The binder covered a mostly helical surface of a DUF7674 domain-containing protein from Gammaproteobacteria. In the starting model, helix 1 of this 63-residue minibinder lay across a phenylalanine-bearing loop and the neighbouring helices of the target, while helix 3 rested against a tryptophan and a phenylalanine.

Target sequence: MNQVSEYVEKLKAFIPEFPDYWSSEDAAFNFGEDSTVHGVFSDFSTLIVEQLASGTLSNGEQLFSFIESVVAKGGEPANAACTCFLENILNRVPGPIDPNSFVPYLGPNSKEFCRGWDKFTGVKTNGL

Starting binder: SKEKKRLIVKIDEEIFELQQQVEEIKKENGLSDEEAPGNPEAAILLTEITILKTIVVILNALP

Structure prediction before any mutation:
């Protein structure tokens, strides 16, 4: 199982329908053998942003703990989790996402990235 | 749109590759993060990274 397929399977724990979404015409980044971890996290973020915005995310603590573990390990998956997942959530604050819906769950490495993105953009995300 | 998302992801992938090149220069020359901008090759890469991040911000602000 390649790294892309491993992350699709791991992310199923947080959105059971994610593998079906990834295989559907709605996914932007499933290019088969040419897929990247960045693309996986970007398509996954689309679903999580929707759940955060609608207040329907039920696994927030577990999800952001998993993201923290990816970020803390470094390398390409950490960069993908930061730029294609955390950054995508931050780009929807202030609104439609309430920062209280996810900021309390961020681990220390995830918070460091998010603070850096706020500094770069000039946005002040509450709780960071 | 899917096209905007794909462009942003390509830019983020390029930023990652440039960051890896900066890390190689830091390792080869024994440089800290604070020292890296003083190295001419790293400075060019760091400038490219800043430009690409700015483009990502601009793209995310578009409808």
């Amino acid at each position: 199982m390649n790294q892309v397929s491993e992350y699709v399977e791991k992310l199923k724990a947080f959105i059971p329908e994610f593998p079906d979404y990834w295989s559907s015409e709605d996914a932007a980044f499933n290019f088969g053998e040419d897929s990247t971890v960045h693309g996986v996290f970007s398509d996954f973020s689309t679903l999580i942003v929707e759940q955060l915005a609608s207040g329907t995310l039920s696994n927030g603590e577990q999800l952001f703990s998993f993201i923290e573990s990816v970020v803390a390990k470094g390398g390409e998956p950490a960069n993908a989790a930061c730029t294609c997942f955390l950054e995508n959530i931050l780009n929807r604050v202030p609104g439609p996402i309430d920062p209280n819906s996810f900021v309390p769950y961020l681990g220390p490495n995830s918070k460091e990235f998010c603070r850096g993105w706020d500094k770069f953009t000039g946005v002040k995300t509450n709780g960071l | 749109s899917k096209e905007k998302k794909r462009l942003i992801v390509k830019i983020d992938e390029e930023i990652f590759e440039l960051q890896q090149q900066v890390e190689e220069i830091k390792k080869e020359n024994g440089l800290s993060d604070e020292e890296a901008p003083g190295n001419p090759e790293a400075a060019i890469l760091l400038t490219e990274i800043t430009i690409l991040k700015t483009i990502v911000v601009i793209l995310n602000a578009l409808p």

All structures and outcomes here came from computation, and none was measured. Each variant carried substitutions in the binder and was built on the current lead, the best design up to that point.

## E13H

Binder Glu13, on helix 1, hydrogen-bonded to target Thr36 and lay against both Thr36 and His38. Grafting E13H onto the starting design greatly loosened its predicted grip on the target. The variant could not be placed reliably, perhaps because a rigid imidazole could not reproduce glutamate's hydrogen-bond geometry.

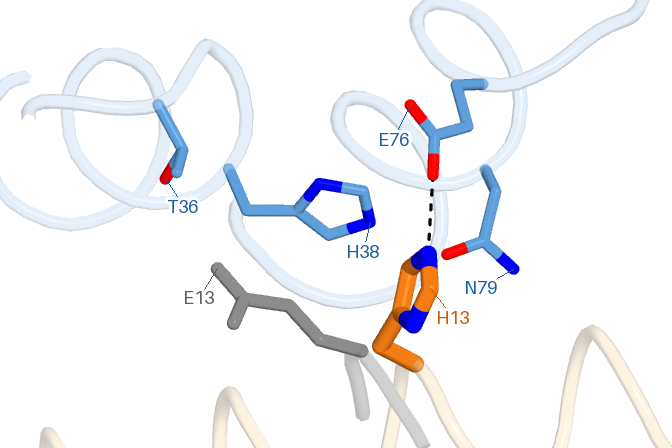
E13H near target Thr36, His38, Glu76 and Asn79, with the old side chain gray, the new one orange and target residues blue. Only one of the repeated predictions is pictured each time, with dashes for its possible hydrogen bonds; the text follows the consensus of the predictions, so the two can differ.

## R6S

Binder Arg6, on helix 1, hydrogen-bonded to the backbone of target Ala28 and rested on loop residues Ala28, Phe29 and Phe31. Judged against the current lead, the R6S variant's modelled hold was far looser. No dependable binding mode emerged. Serine was probably too short to cover the rings or reach the backbone.

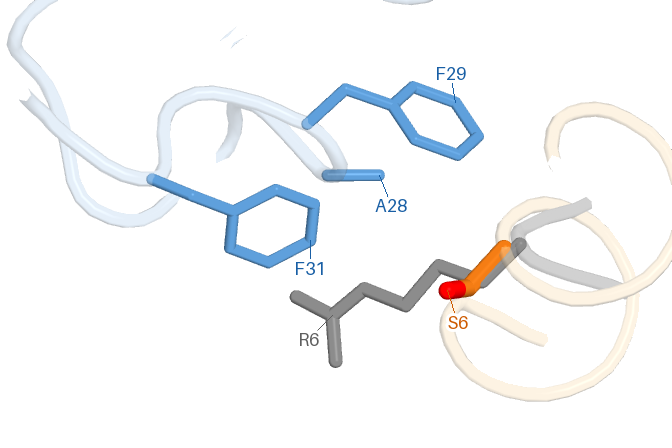
R6S beside target Ala28, Phe29 and Phe31.

## V9Y+T50F

Binder Val9, on helix 1, sat among target Phe29, His38 and Cys84, while binder Thr50, on helix 3, grazed target Phe120. For V9Y+T50F, the prediction was severely impaired binding. The complex became uncertain. Tyrosine may have overfilled valine's space, but the substitutions were not tested separately.

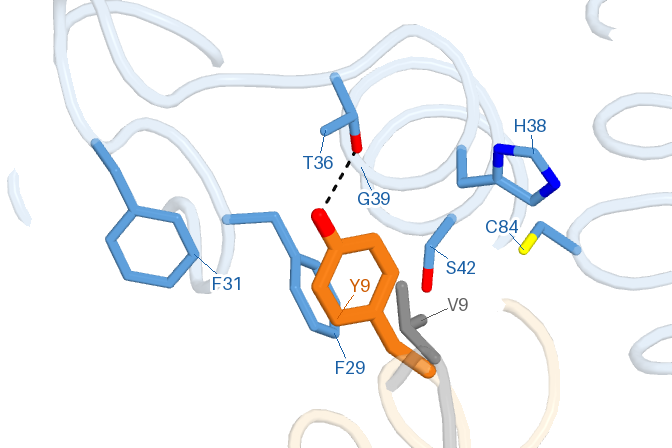
V9Y among target residues including Phe29, His38 and Cys84.

## E13N+F16N

Binder Glu13 hydrogen-bonded to target Thr36, and Phe16, a turn further along helix 1, covered target Gly75, Glu76 and Asn79. Compared with the current lead, E13N+F16N produced much looser predicted binding. There was no trustworthy arrangement to inspect, though the short amides plausibly lacked both glutamate's reach and phenylalanine's broad face.

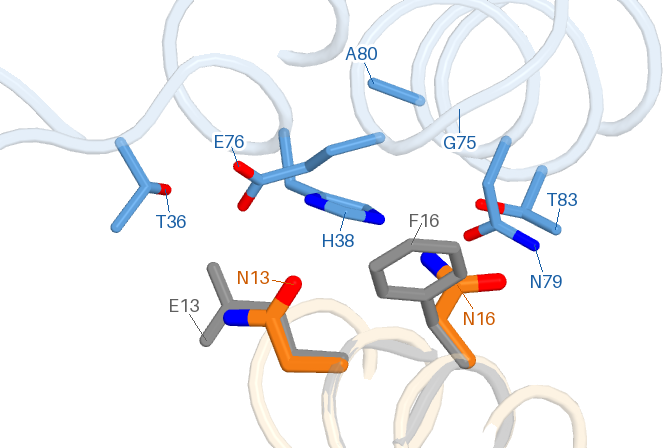
E13N+F16N laid onto the earlier design's pose, near target Thr36, His38, Gly75, Glu76 and Asn79.

## V57Q

Binder Val57, on helix 3, nestled against target Trp117 and Phe120. Introducing V57Q into the current lead sharply weakened its computed grip. Gln57 left both rings and met target Thr121 instead, suggesting that a longer, polar side chain suited this aromatic patch poorly.

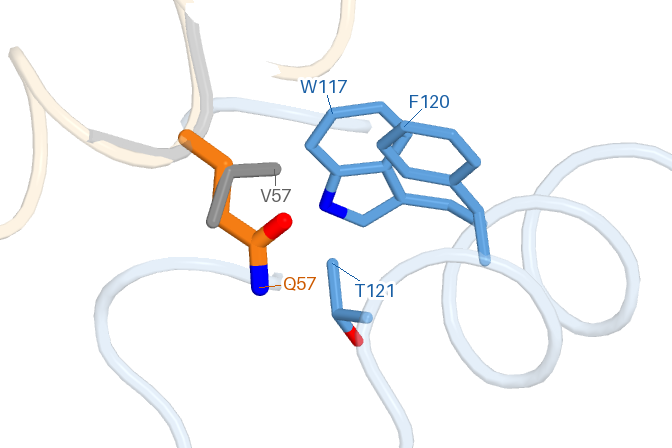
V57Q beside target Trp117, Phe120 and Thr121.

## V57I

V57I added a carbon to the same valine against target Trp117 and Phe120. The variant's predicted hold was looser than the current lead's. Ile57 kept both rings and also reached target Thr121, so lost contacts did not explain the result. The extra bulk may have disturbed a close fit.

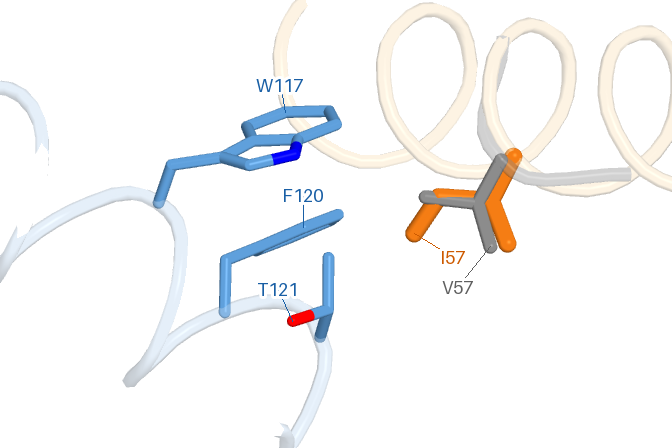
V57I beside target Trp117, Phe120 and Thr121.

## K10A

Binder Lys10, on helix 1, had no persistent contact with the target. Modelling K10A indicated improved binding, and the variant became the current lead. Ala10 made no lasting contact either, leaving the gain unexplained by the interface. Alanine's strong preference for helices might have steadied this segment.

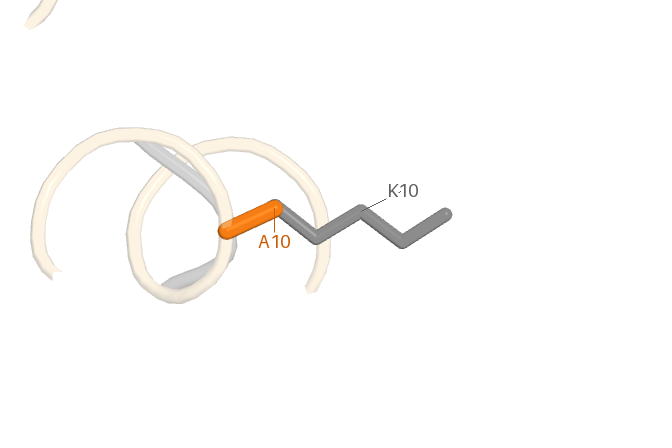
K10A, with no target residue close enough to be drawn.

## R6L+E13I

Binder Arg6 and Glu13 hydrogen-bonded to the target's Ala28 backbone and Thr36, respectively. Relative to the current lead, R6L+E13I gave far looser computed binding. Leu6 still touched target Phe29 and Phe31, and Ile13 still touched target Thr36 and His38, but the hydrogen bonds disappeared, as did binder Lys2's packing against target Asp26. Nonpolar contact apparently could not replace the polar links.

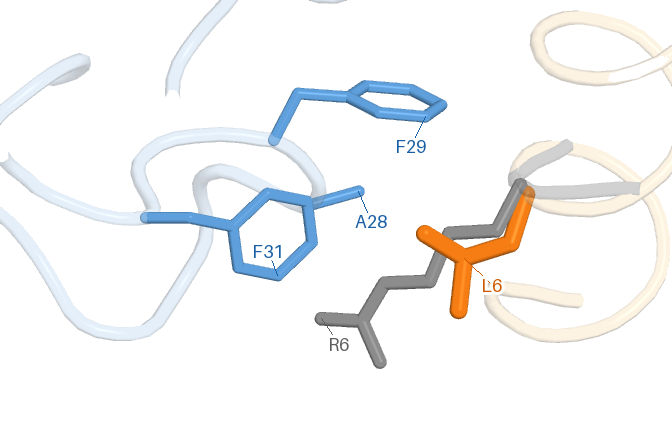
R6L beside target Ala28, Phe29 and Phe31.

## D12S+V57M

Binder Asp12, on helix 1, leaned on target Thr83 near the like-charged Glu87, while binder Val57 met target Trp117 and Phe120. Grafting D12S+V57M onto the current lead greatly loosened its modelled grip. Ser12 only skimmed target His38, Asn79, Thr83 and Cys84, and Met57 traded the rings for target Thr121. Lost packing on either helix could have contributed.

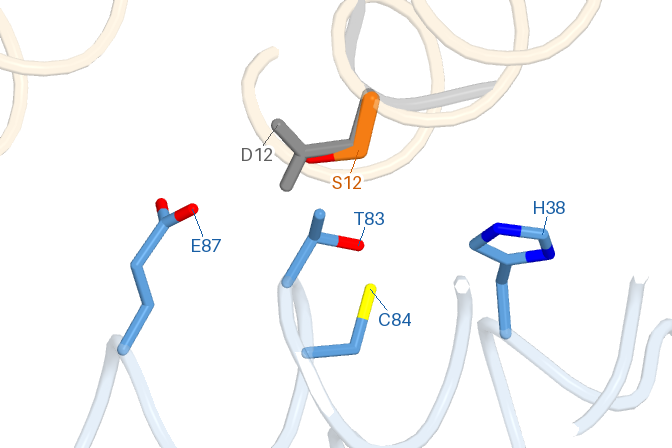
D12S near target His38, Thr83, Cys84 and Glu87.

## T50Y

Binder Thr50 made only glancing contact with target Phe120. Judged against the current lead, the T50Y variant's predicted hold was about the same, and the substitution was not kept. Tyr50 did settle against Phe120, but this apparently peripheral contact seemed to add little.

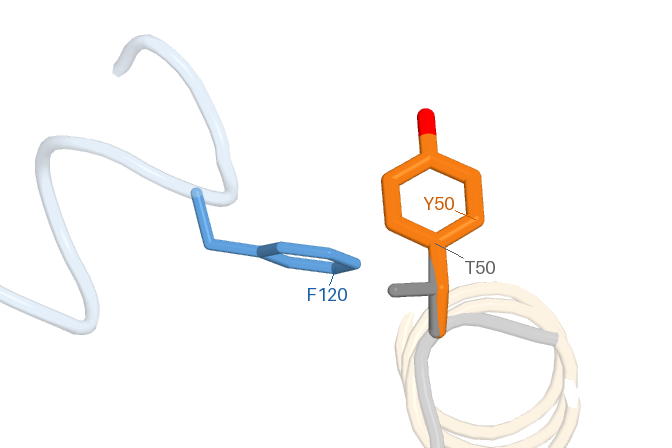
T50Y beside target Phe120.

## D12S

D12S alone replaced the binder aspartate lying against target Thr83 and near Glu87. The computed result was impaired binding. Ser12 again merely brushed the target, so relieving the charge repulsion probably did not repay the lost Thr83 packing. The drop was smaller than for D12S+V57M, implying that methionine had added a cost of its own.

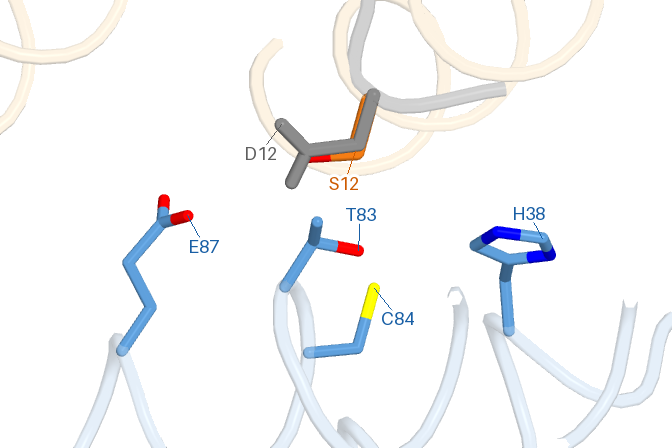
D12S with target His38, Thr83, Cys84 and Glu87.

## R6V+E13L

Binder Arg6 engaged target Ala28, Phe29 and Phe31, and binder Glu13 engaged target Thr36 and His38. Compared with the current lead, R6V+E13L produced looser predicted binding. Val6 retained only Phe29 and Leu13 only His38, and the missing hydrogen bonds were again a likely cause. The contacts did not explain why this pair suffered less than R6L+E13I.

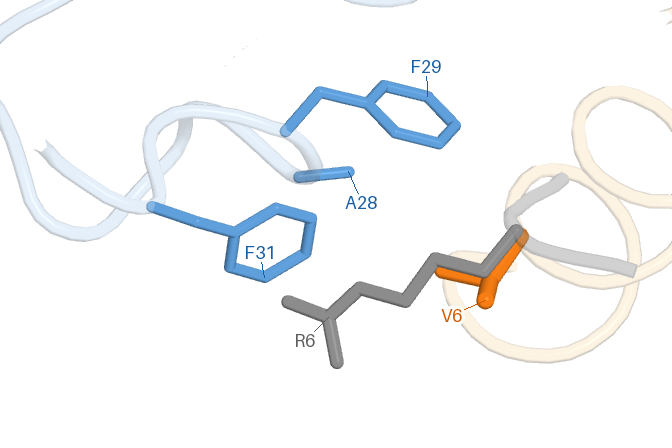
R6V beside target Ala28, Phe29 and Phe31.

## V9S

Binder Val9 occupied the space between target Phe29, His38 and Cys84. Placing V9S in the current lead drastically loosened its predicted grip. The binder found no reliable position on the target. Serine probably underfilled the site and brought a hydroxyl where nonpolar packing was preferred.

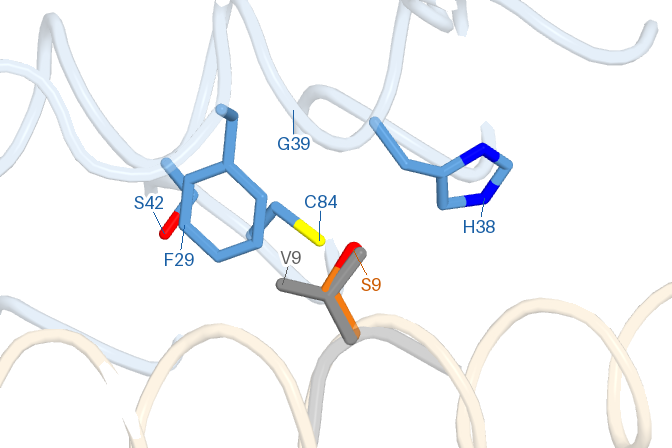
V9S laid onto the earlier design's pose, near target Phe29, His38 and Cys84.

## D12R

Binder Asp12 touched target Thr83, with its negative charge close to that of target Glu87. The D12R variant's modelled hold was firmer than the current lead's, and it took over as lead, carrying K10A with it. Arg12 preserved the Thr83 packing and formed a salt bridge with Glu87, while binder Phe16 gained contact with target His38. Turning repulsion into attraction, without giving up packing as serine had, was the likely benefit.

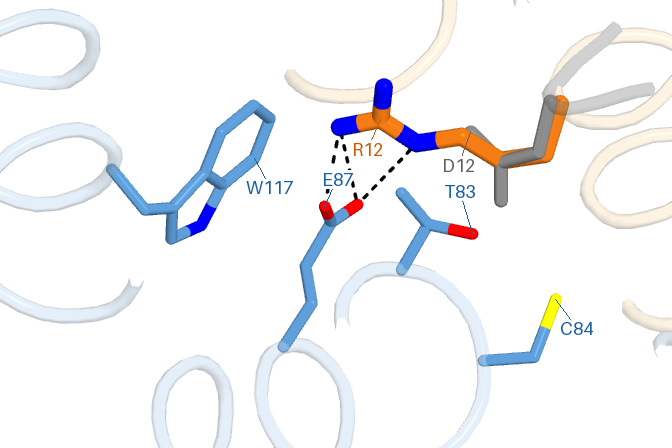
D12R near target Thr83, Cys84, Glu87 and Trp117.

## R6N

Binder Arg6 lay along target Ala28, Phe29 and Phe31 and hydrogen-bonded to the Ala28 backbone. For R6N, the model indicated greatly impaired binding. Asn6 touched only Phe29, and binder Lys2 lost its packing with target Asp26. Asparagine can donate hydrogen bonds, but it seemingly lacked the length to do so here.

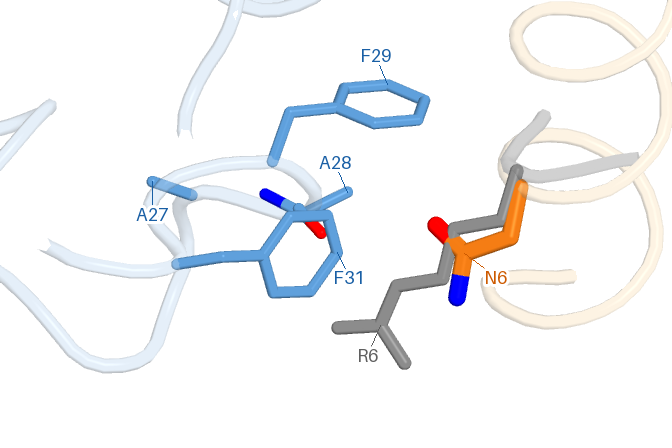
R6N beside target Ala27, Ala28, Phe29 and Phe31.

## F16Q

Binder Phe16 now spanned target His38, Gly75, Glu76 and Asn79. Set against the current lead, F16Q gave much looser computed binding. Gln16 hydrogen-bonded to His38 and stayed against Glu76 and Asn79, but it lost Gly75, and binder Arg6 lost its packing with target Ala28. The new hydrogen bond appeared to be a poor exchange for a flat ring, which can lie close to the backbone at a glycine.

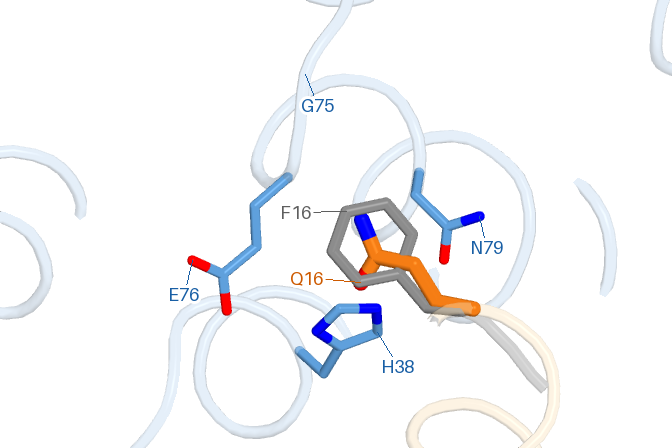
F16Q near target His38, Gly75, Glu76 and Asn79.

## F16P+K53Q

Binder Phe16 covered that same patch, while Lys53, on helix 3, lay against target Trp117 and Phe120. Grafting F16P+K53Q onto the current lead severely loosened its predicted grip. Pro16 touched only target Asn79, whereas Gln53 kept both rings. Binder Arg12 gained a hydrogen bond to target Asn88, but binder Lys5 lost its bond to target Thr46, and binder Lys2 and Arg6 lost packing with target Asp26 and Ala28, respectively. Proline may have distorted helix 1, although its effect was not isolated.

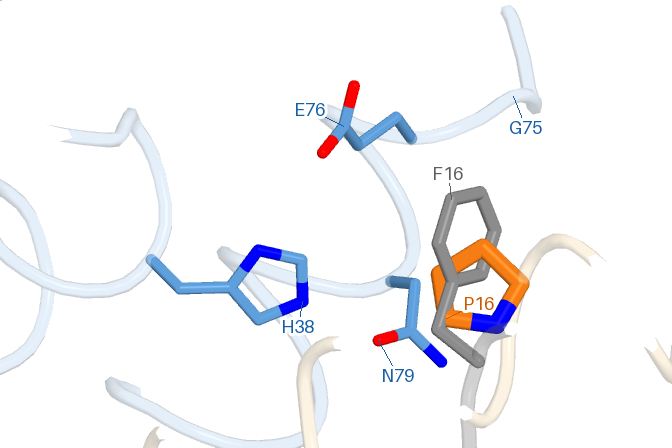
F16P near target His38, Gly75, Glu76 and Asn79.

## R6E+R12Y

Binder Arg6 hydrogen-bonded to the target's Ala28 backbone, and binder Arg12 paired with target Glu87. Judged against the current lead, the R6E+R12Y variant's computed hold was far looser. Its placement was too uncertain to assign contacts. Glutamate cannot donate to a backbone carbonyl and tyrosine cannot supply a salt bridge, so either change might have been costly.

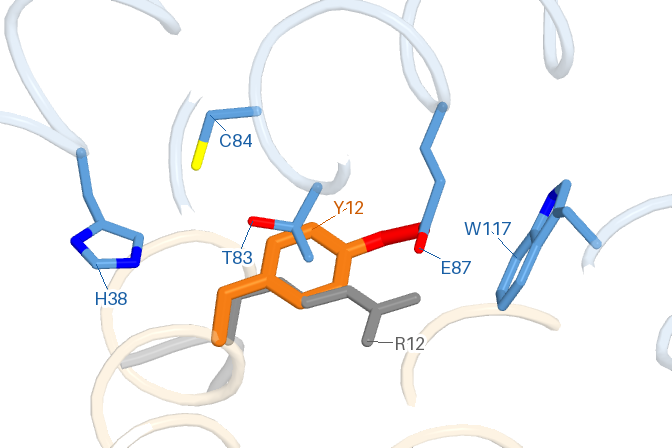
R12Y near target His38, Thr83, Cys84, Glu87 and Trp117.

## R12K+T54I

Binder Arg12 rested on target Thr83 and bridged to Glu87, while Thr54, on binder helix 3, grazed target Phe120. The prediction for R12K+T54I was improved binding, and both substitutions were kept. Lys12 retained the packing and salt bridge and added hydrogen bonds to the target's Thr83 backbone and Asn88. Ile54 still only grazed Phe120, and binder Arg6 lost its packing with target Ala28 but kept the hydrogen bond. Lysine's new bonds offered a plausible explanation, though a contribution from isoleucine could not be excluded.

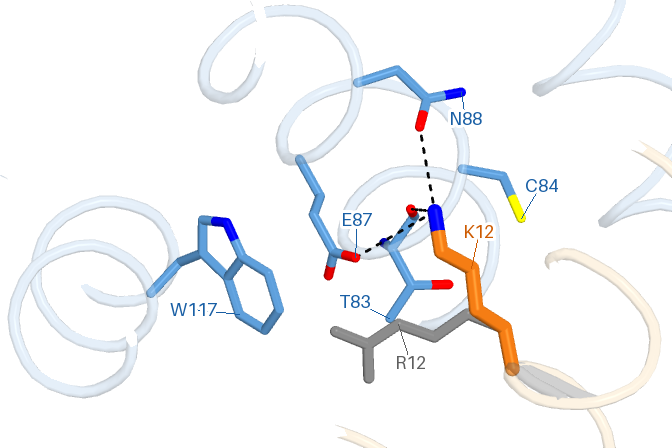
R12K near target Thr83, Cys84, Glu87, Asn88 and Trp117.

## The resulting design

The best design overall carried K10A+D12K+T54I relative to the start. Its predicted binding was far better than the starting design's, and its interface was modelled with confidence.

Final binder: SKEKKRLIVAIKEEIFELQQQVEEIKKENGLSDEEAPGNPEAAILLTEITILKIIVVILNALP

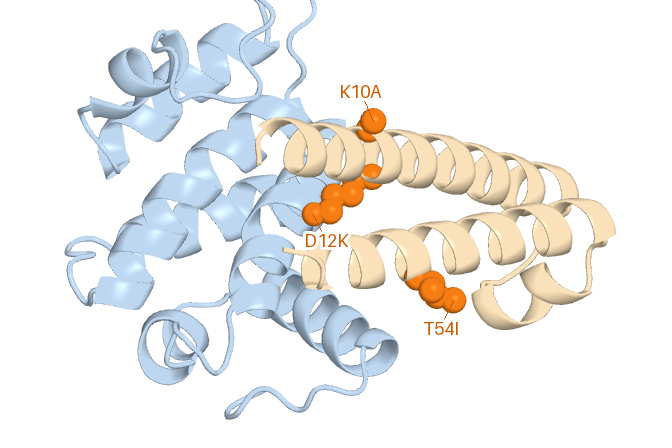
The whole final complex, with the target pale blue, the binder pale orange and the side chains that differ from the start as orange spheres.

## What this target wanted from a binder

The predictions favored an interface carried largely by helix 1. At binder position 6 they preferred arginine, long enough to cover target Phe29 and Phe31 while bonding to the Ala28 backbone. Position 9 suited a compact, nonpolar valine against target Phe29 and His38. Position 12 did best with a long, positively charged side chain that lay against target Thr83 and paired with Glu87. Glutamate at position 13 supplied the hydrogen bond to target Thr36, and phenylalanine at position 16 covered the patch around target Gly75. Binder Lys2, Lys5 and Gln19 also made hydrogen bonds but were never varied.

On helix 3, the models favored valine at position 57 against target Trp117 and Phe120, where even isoleucine fared worse. An added ring at position 50 brought no clear gain, whereas alanine at position 10 helped without any lasting target contact. The predictions argued against shortening Arg6, replacing the hydrogen-bonding pair at positions 6 and 13 with nonpolar residues, putting polar side chains at positions 9, 16 or 57, and leaving an acidic or small residue opposite target Glu87.